Designing a minibinder for a DUF3581 domain-containing protein

The target is a DUF3581 domain-containing protein from Gammaproteobacteria.

Target sequence: MFIEEYYSEENQRVSFTRQQASDFAKEIADDFNPIHDVDAKRFCVPGDLLFSIILAKSGLNSKMTFNFSGMVTDTVALAFPTQVTASAQVLDDNGKEYMNYAVSGEHSKCETLIDSLIRSYVEFSGHTFPQILGNLMEKNNVMINPARPMIMYQSMEIDLDTLNLTEVSLELNEQETILTVDGKRGQAKLKFDLLSNGKVVGHGVKYMVLSALREYCHEQMSEVNTRFYAIKDAYYANKK

Starting binder sequence: MTLREAIEKILKKIENIEDPDGFDEVEFEVVQLINKLRKDNPDEADEVRRYFKEVFKKLDEKEEKFE

Predicted complex (target, then binder):
Amino acid sequence: MFIEEYYSEENQRVSFTRQQASDFAKEIADDFNPIHDVDAKRFCVPGDLLFSIILAKSGLNSKMTFNFSGMVTDTVALAFPTQVTASAQVLDDNGKEYMNYAVSGEHSKCETLIDSLIRSYVEFSGHTFPQILGNLMEKNNVMINPARPMIMYQSMEIDLDTLNLTEVSLELNEQETILTVDGKRGQAKLKFDLLSNGKVVGHGVKYMVLSALREYCHEQMSEVNTRFYAIKDAYYANKK
Amino acid sequence: MTLREAIEKILKKIENIEDPDGFDEVEFEVVQLINKLRKDNPDEADEVRRYFKEVFKKLDEKEEKFE
């Protein structure tokens, strides 16, 4: 599967170079968050890369729940389960958990469907910042700390009505997508529909935590947006 | 591990934060802990919320040292 380009595996342990994780964020997720740049001080492997590897290694269940429990860097090597009947953990050699997940319902290893779901979900999820979260933050008169942005992928759930599909796409459910703020913390609930041939065939939700929130400042947020799109524009200018 | 024991453990981790990278990891751990405790104790949501008011207060005090 295409996902194998974005990780290294040795002795049944998965690891990531900064370049692999950065390439996944930009090439697959269309995500130009600076924390995924190869030279980022607080470099972080996208959680969606872990999600993608799970689907590629153990397949897709019609109902899946993923919880992100540790920040993965280029210094971490992880054991991924290959056969999962109910639940599993992704651990390093010290027993630290970086992710856990639960599965139920039908199961499929159809590569065409799995490839379509990975690409569609990861691109949808990669557009969370700054577009979706920016709108939610402005409506709630809050923003991230531009000097130390703290946006954490908490969990994701999918629920497909059927696995008898060859392709899926995602569409944000704006009416059910909200940010709930409590002090300097917020939880973003990004609700989405899963579609095939224009028909809703399932739904899901992505939860994120925003921390170190402060009062919204249009000028500072504009600078954040400008940096994001400058990185994106430079990337595509060089990709040719 | 009881709710009280989990809170005391995380409060010690917060106290021992020495740099911004340690802060980020502990902040992430706090978020995951409250989510787990809410899920595991649905009938005690208000009690979990009260314990975490103090936890978040301590985190905010630590964050201010790194600004």
């Amino acid at each position: 599967m295409f996902i194998e380009e974005y990780y290294s595996e040795e002795n049944q342990r998965v690891s990531f170079t900064r370049q692999q994780a950065s390439d996944f964020a930009k090439e697959i997720a269309d995500d130009f968050n600076p924390i995924h740049d190869v030279d980022a001080k607080r470099f972080c492997v996208p959680g969606d890369l872990l999600f993608s590897i799970i689907l590629a290694k153990s397949g897709l269940n019609s109902k899946m729940t993923f919880n992100f429990s540790g920040m993965v860097t280029d210094t971490v090597a992880l054991a991924f389960p290959t056969q999962v009947t109910a639940s599993a953990q992704v651990l390093d050699d010290n027993g630290k958990e970086y992710m856990n997940y639960a599965v139920s319902g039908e199961h499929s290893k159809c590569e065409t469907l799995i490839d379509s779901l990975i690409r569609s979900y990861v691109e949808f999820s990669g557009h969370t910042f700054p577009q979706i979260l920016g709108n939610l933050m402005e409506k709630n008169n809050v923003m991230i700390n531009p000097a130390r942005p703290m946006i954490m992928y908490q969990s994701m759930e999918i629920d497909l009505d059927t696995l008898n599909l060859t392709e899926v796409s995602l569409e944000l459910n704006e009416q059910e997508t909200i940010l709930t703020v409590d002090g300097k913390r917020g939880q973003a609930k990004l609700k989405f529909d899963l579609l095939s041939n224009g028909k809703v065939v399932g739904h899901g939700v992505k939860y994120m935590v925003l921390s170190a929130l402060r009062e919204y400042c249009h000028e500072q947020m504009s600078e954040v947006n400008t940096r994001f799109y400058a990185i994106k524009d430079a990337y595509y200018a060089n990709k040719k | 591990m009881t709710l009280r024991e989990a809170i005391e453990k995380i409060l010690k981790k917060i106290e021992n934060i020495e740099d911004p990278d340690g802060f980020d990891e502990v902040e992430f751990e706090v978020v995951q802990l409250i989510n787990k405790l809410r899920k595991d104790n649905p009938d005690e949501a208000d009690e979990v919320r009260r314990y975490f008011k103090e936890v978040f207060k301590k985190l905010d005090e630590k964050e201010e040292k790194f600004e």

All structures and binding outcomes here are computed predictions, with no laboratory measurements behind them.

Step 1. Problem: Binder Phe56, in helix 3, rests against target Arg185. Does mutating Phe56 to Tyr help or harm predicted binding? Solution: Neither, really. Tyrosine keeps the same contact, and its hydroxyl seems to add nothing. The starting design remains the parent sequence.

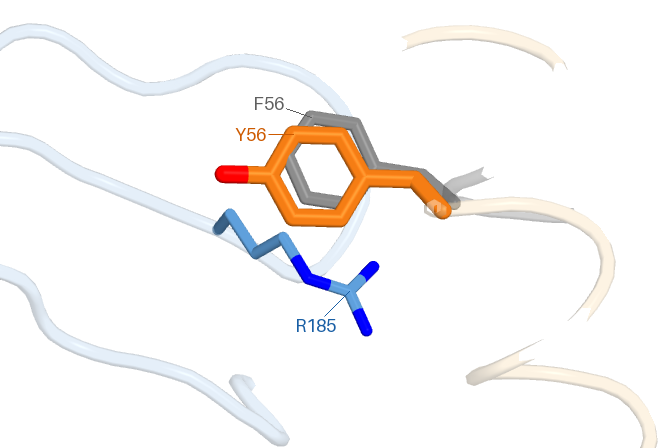
Phe56 to Tyr beside target Arg185, with the old side chain gray, the new one orange and target residues blue. Here and below, any dashes link polar atoms that lie close in one sampled model; the description keeps to bonds found in a majority of the models.

Step 2. Problem: Binder Asp21, in helix 2, grazes target Arg42. Is Asp21 to Glu good or bad for predicted binding? Solution: Neither good nor bad. The longer acid only brushes target Lys41, forming no salt bridge, and Asp21 stays.

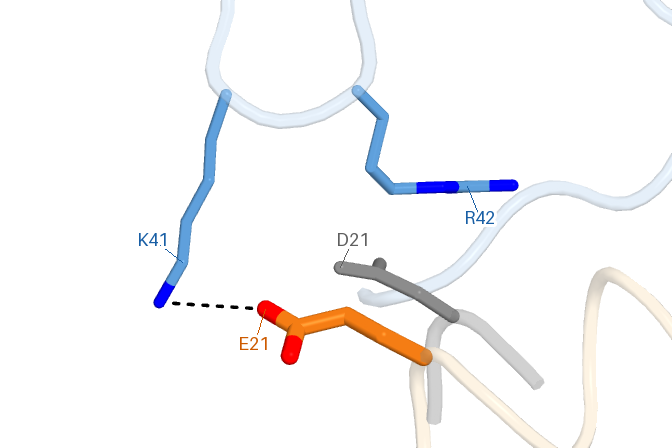
Asp21 to Glu, with target Lys41 and Arg42.

Step 3. Problem: In binder helix 2, Glu27 lies against target Met150 and Ser211, hydrogen-bonds to that serine and forms a salt bridge with target Arg185. Binder Phe28 covers target Gly70, Met71 and Met152. Would Glu27 to Met plus Phe28 to Pro disrupt binding? Solution: No, predicted binding looks undisturbed. The binder repositions, with Met27 against target Met150 and Met152, and Pro28 against target Met71 and Met152. Binder Glu63 now pairs with target Arg185, perhaps compensating for the lost bridge. Neither mutation is kept.

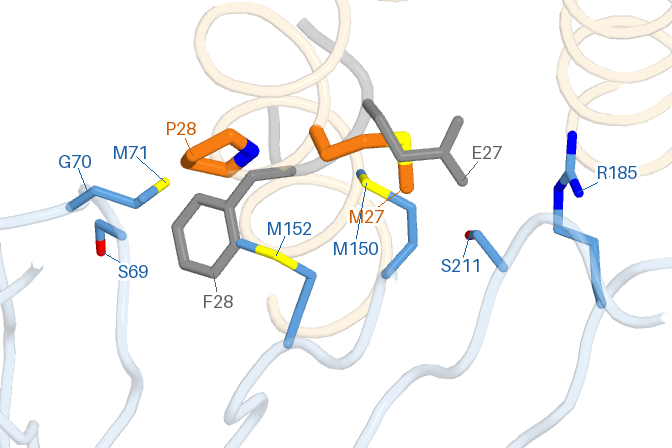
Glu27 to Met and Phe28 to Pro, with target Met71, Met150, Met152, Arg185 and Ser211.

Step 4. Problem: Binder Phe28 lies over target Gly70, Met71 and Met152. True or false: Phe28 to Gln is predicted to favor binding. Solution: False; binding would be unaffected. Glutamine still reaches both methionines, suggesting that the ring is dispensable. The parent sequence stands.

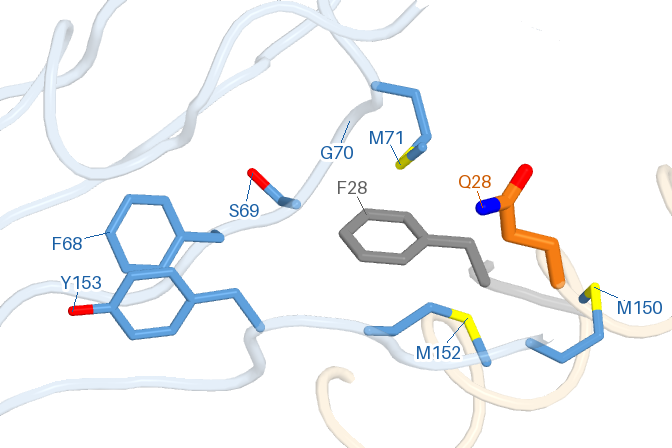
Phe28 to Gln, with target Gly70, Met71 and Met152.

Step 5. Problem: Binder Pro20, in helix 2, makes a backbone hydrogen bond to target Arg148. Does Pro20 to Gly give better predicted affinity than the parent sequence has? Solution: No, about equal affinity. Glycine hardly meets the arginine, so that bond probably contributes little. Pro20 stays.

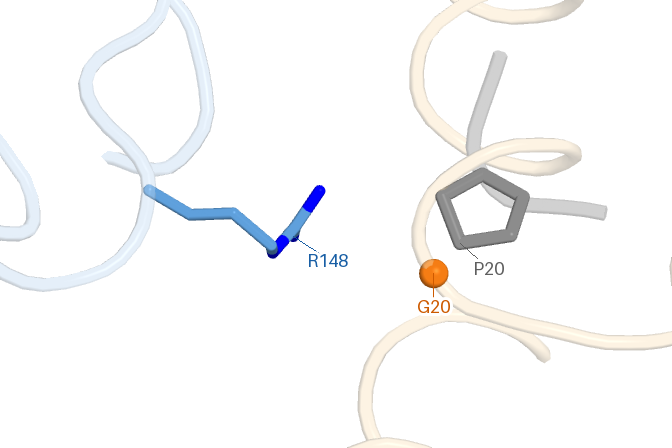
Pro20 to Gly, with target Arg148.

Step 6. Problem: Binder Glu63, in helix 3, skims target Asn145, Lys184 and Ala212. Does Glu63 to Thr help or harm predicted binding? Solution: Neither. Threonine makes no lasting contact, while binder Glu64 pairs with target Lys184, possibly offsetting a small loss. The mutation is dropped.

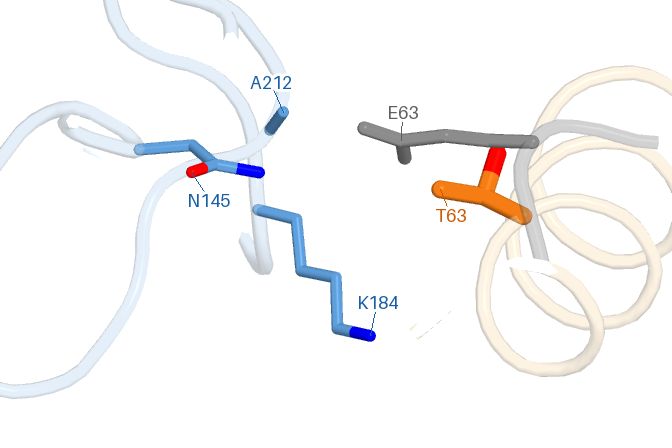
Glu63 to Thr, with target Asn145, Lys184 and Ala212.

Step 7. Problem: Binder Asp24, in helix 2, sits against target Arg42 and Met150 and forms salt bridges with target Arg42 and Arg148. Is Asp24 to Met good or bad for predicted binding? Solution: Good. Met24 gives up the bridges and lies against target Met150, which likely suits a flexible nonpolar neighbor better than a charge. Binder Asp21 also settles against target Arg42, and binder Asp60 and Glu64 engage target Lys184. This becomes the parent sequence.

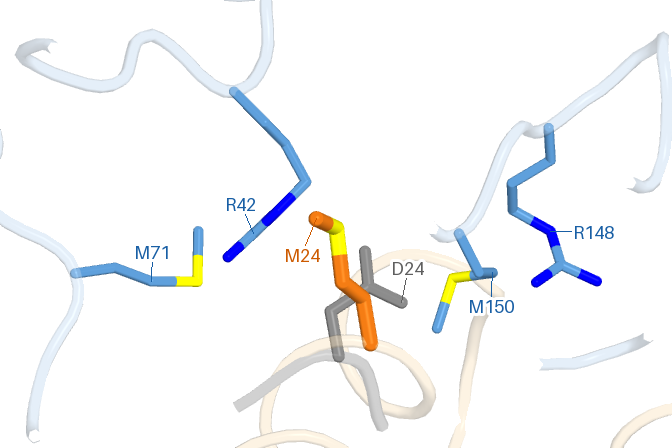
Asp24 to Met, with target Arg42, Met71, Arg148 and Met150.

Step 8. Problem: Binder Arg49, in helix 3, has no consistent target partner. Would Arg49 to Glu disrupt binding? Solution: No, modelled binding is much the same. Glutamate finds no partner either, which probably explains why the charge reversal is tolerated. Arg49 stays.

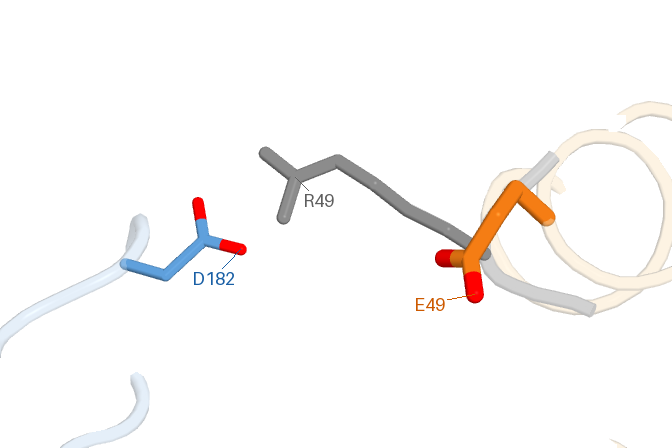
Arg49 to Glu, with target Asp182.

Step 9. Problem: Binder Glu64, in helix 3, forms a salt bridge with target Lys184. True or false: Glu64 to Phe is predicted to favor binding. Solution: False; binding would be about unchanged. The ring finds no stable contact and the binder moves. Binder Glu25 and Glu63 lose bridges to target Arg42 and Lys184, respectively, while binder Asp21 gains one to target Arg148 and binder Phe23 meets target Ser211. These trades may cancel, and Glu64 stays.

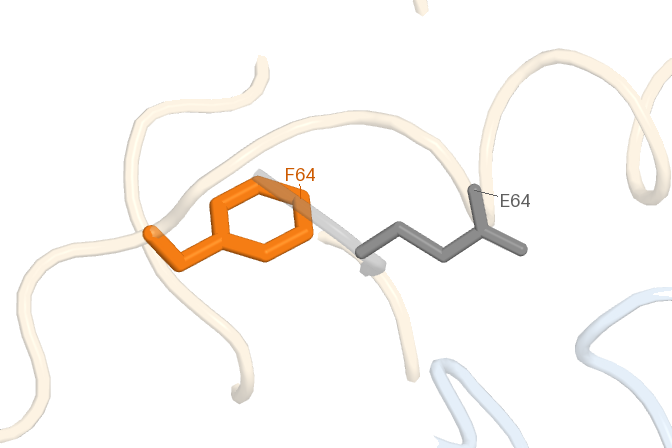
Glu64 to Phe, with the old binder overlaid on the new pose and no target residue near enough to draw.

Step 10. Problem: Binder Leu59, in helix 3, lightly touches target Arg185. Does Leu59 to Arg give better predicted affinity? Solution: No, poorer affinity. Arg59 holds no target contact, and the binder sits differently. Binder Asn35 gains hydrogen bonds to the target backbone, but binder Glu63 loses target Lys184 and Ala212. Repulsion from target Lys184 and Arg185 is a plausible cause. Leu59 stays.

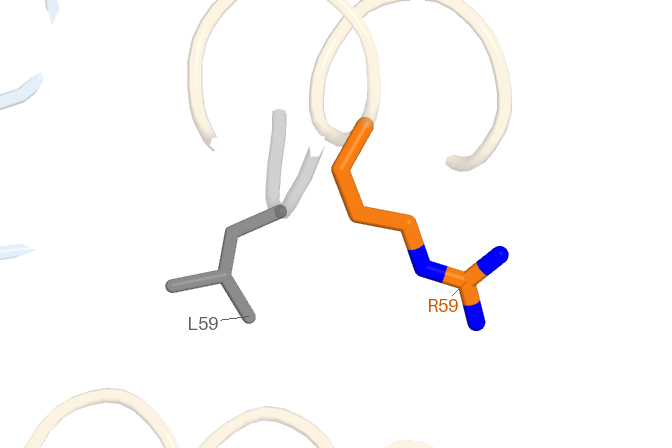
Leu59 to Arg, with the old binder overlaid on the new pose and no target residue near enough to draw.

Step 11. Problem: Binder Phe28 now touches target Met71 and Met152, while binder Glu63 bridges to target Lys184 and Arg214 and rests on target Ala212. Do Phe28 to Trp and Glu63 to Met together help or harm predicted binding? Solution: Neither, really. Tryptophan additionally reaches target Phe68, Gln154 and Val209, and Met63 lies against target Met150 and Ala212. Extra packing may balance the lost bridges, but the effects cannot be separated. Neither mutation is kept.

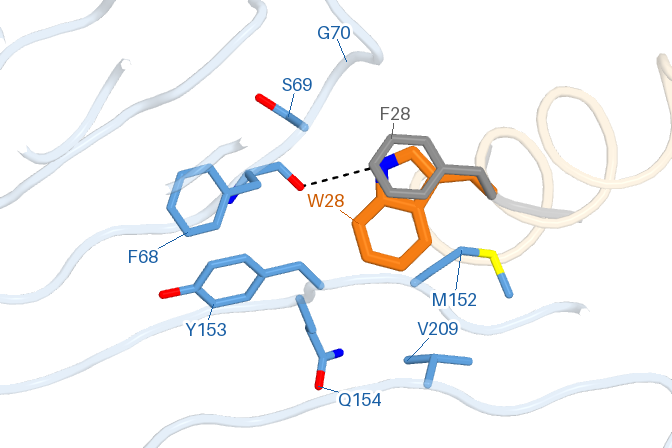
Phe28 to Trp, with target Phe68, Met152, Gln154 and Val209.

Step 12. Problem: Binder Phe28 rests on target Met71 and Met152. Is Phe28 to Glu good or bad for predicted binding? Solution: Good. Glu28 lies along target Met150 and Met152 and forms a salt bridge with target Arg42. Since similarly shaped glutamine brought no gain in an earlier parent sequence, the charge probably matters. Glu28 joins Met24 in the parent sequence.

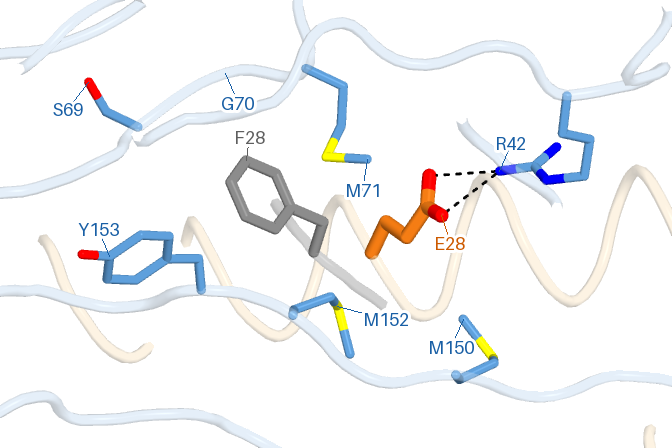
Phe28 to Glu, with target Arg42, Met71, Met150 and Met152.

Step 13. Problem: Binder Glu27 contacts target Met150, Arg185 and Ser211, and binder Glu67, in the terminal loop, bridges to target Arg148 and Arg214. Would Glu27 to Pro plus Glu67 to Trp disrupt binding? Solution: Yes, predicted binding is severely disrupted, and the binder cannot be placed reliably. Both acids are lost and proline may distort helix 2, but neither mutation can be singled out. Both are rejected.

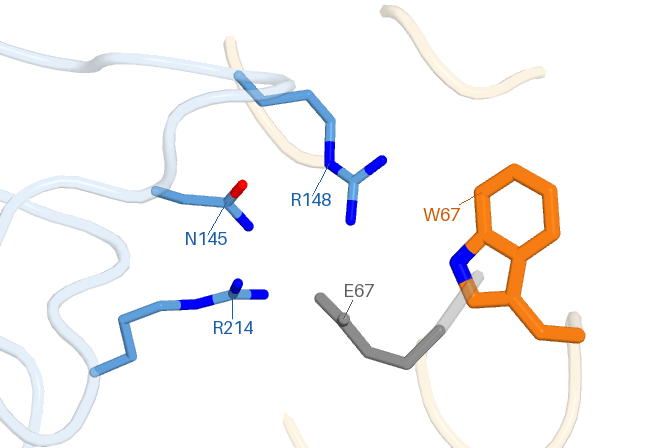
Glu67 to Trp, with the variant overlaid on the earlier pose near target Asn145, Arg148 and Arg214.

Step 14. Problem: Binder Glu27 pairs with target Arg185, hydrogen-bonds to target Ser211 and touches target Met150. True or false: Glu27 to Lys is predicted to favor binding. Solution: False; it would strongly disfavor binding, and no dependable placement emerges. Uncharged methionine was tolerated here in step 3, alongside another mutation, so facing target Arg185 with a positive charge may cost more than simply losing the bridge. Glu27 stays.

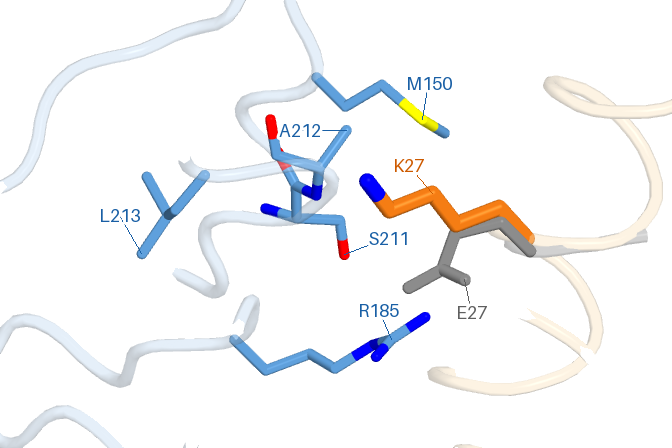
Glu27 to Lys, with the variant overlaid on the earlier pose near target Met150, Arg185 and Ser211.

Step 15. Problem: Binder Glu28 bridges to target Arg42 and lies along target Met150 and Met152. Does Glu28 to Pro give better predicted affinity? Solution: No, far poorer affinity. Proline touches target Met71, Met150 and Met152 but cannot make the salt bridge, which likely hurts. It was tolerated in step 3, where it replaced phenylalanine in a different background, and the contacts do not fully explain so large a drop here. Glu28 stays.

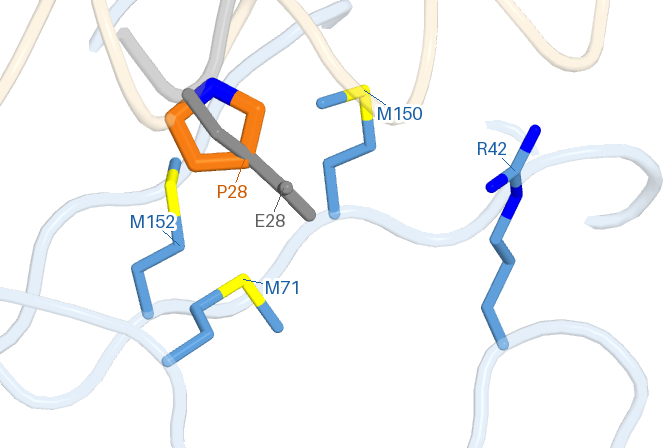
Glu28 to Pro, with target Arg42, Met71, Met150 and Met152.

Step 16. Problem: In binder helix 2, Glu25 bridges to target Arg42, and Gln32 just grazes target Ser69 and Gly70. Do Glu25 to Asp and Gln32 to Phe together help or harm predicted binding? Solution: They help. Asp25 keeps the bridge, and Phe32 spreads across target Phe68, Ser69, Gly70, Met71 and Met152. Binder Asp21 and Glu63 gain bridges to target Arg42 and Arg214, respectively. Covering this largely nonpolar patch may contribute, though neither mutation is tested alone. Both enter the parent sequence.

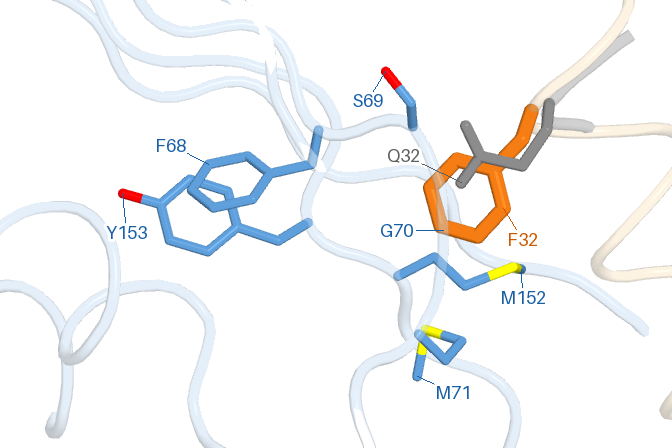
Gln32 to Phe, with target Phe68, Ser69, Gly70, Met71 and Met152.

Step 17. Problem: Binder Pro20 now leans on target Arg148. Is Pro20 to Trp good or bad for predicted binding? Solution: Neither. Tryptophan touches the same arginine, while binder Glu63 and Glu67 lose bridges to target Arg214 and Arg148, respectively. As with glycine, side-chain size seems to matter little here. Pro20 stays.

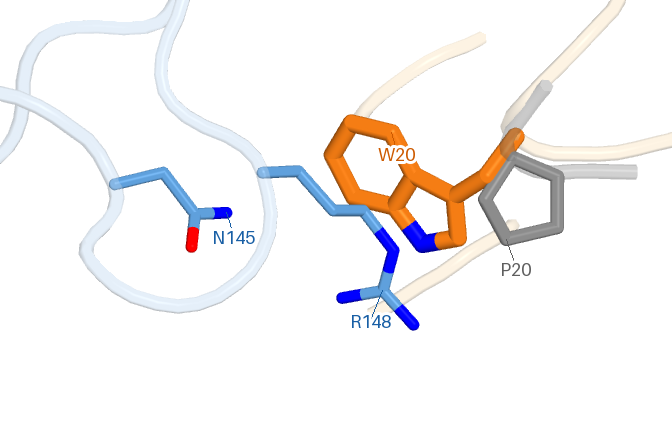
Pro20 to Trp, with target Asn145 and Arg148.

The best design comes from step 16 and carries Asp24 to Met, Glu25 to Asp, Phe28 to Glu and Gln32 to Phe. It is predicted to bind far better than the starting design, with a confidently modelled interface.

Final binder sequence: MTLREAIEKILKKIENIEDPDGFMDVEEEVVFLINKLRKDNPDEADEVRRYFKEVFKKLDEKEEKFE

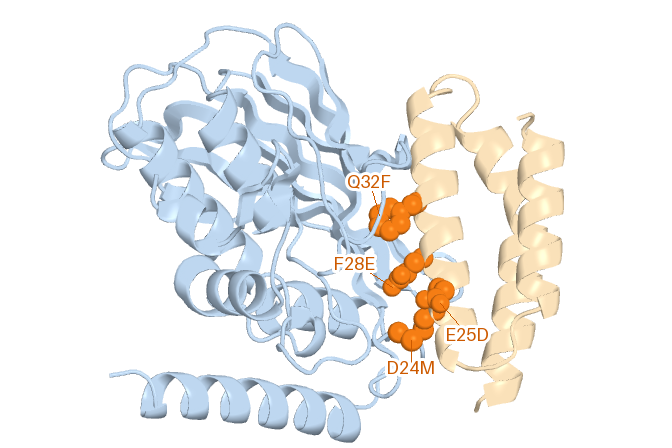
The final complex, with the target pale blue, the binder pale orange and side chains that differ from the start as orange spheres.

Against this target, the predictions favor a helix with nonpolar side chains flanked by acids. In binder helix 2, Met24 covers target Met150, Val31 meets target Met152 and Val209, and Phe32 covers the target stretch from Phe68 to Met71, with Asn35 hydrogen-bonding to target Gln154. Glutamate suits binder positions 27 and 28, where it can lie along the target's methionines while reaching target Arg185 and Arg42, respectively. Binder Asp21 and Asp25 also pair with target Arg42.

Binder Asp60, Glu63 and Glu67 meet the basic target residues Arg185, Lys184, Arg214 and Arg148, although position 63 tolerates losing its acid. The mutations tried at binder positions 20, 49, 56 and 64 make little predicted difference. The predictions argue against positive charge at binder positions 27 and 59, proline in place of Glu28, and combining Pro27 with Trp67.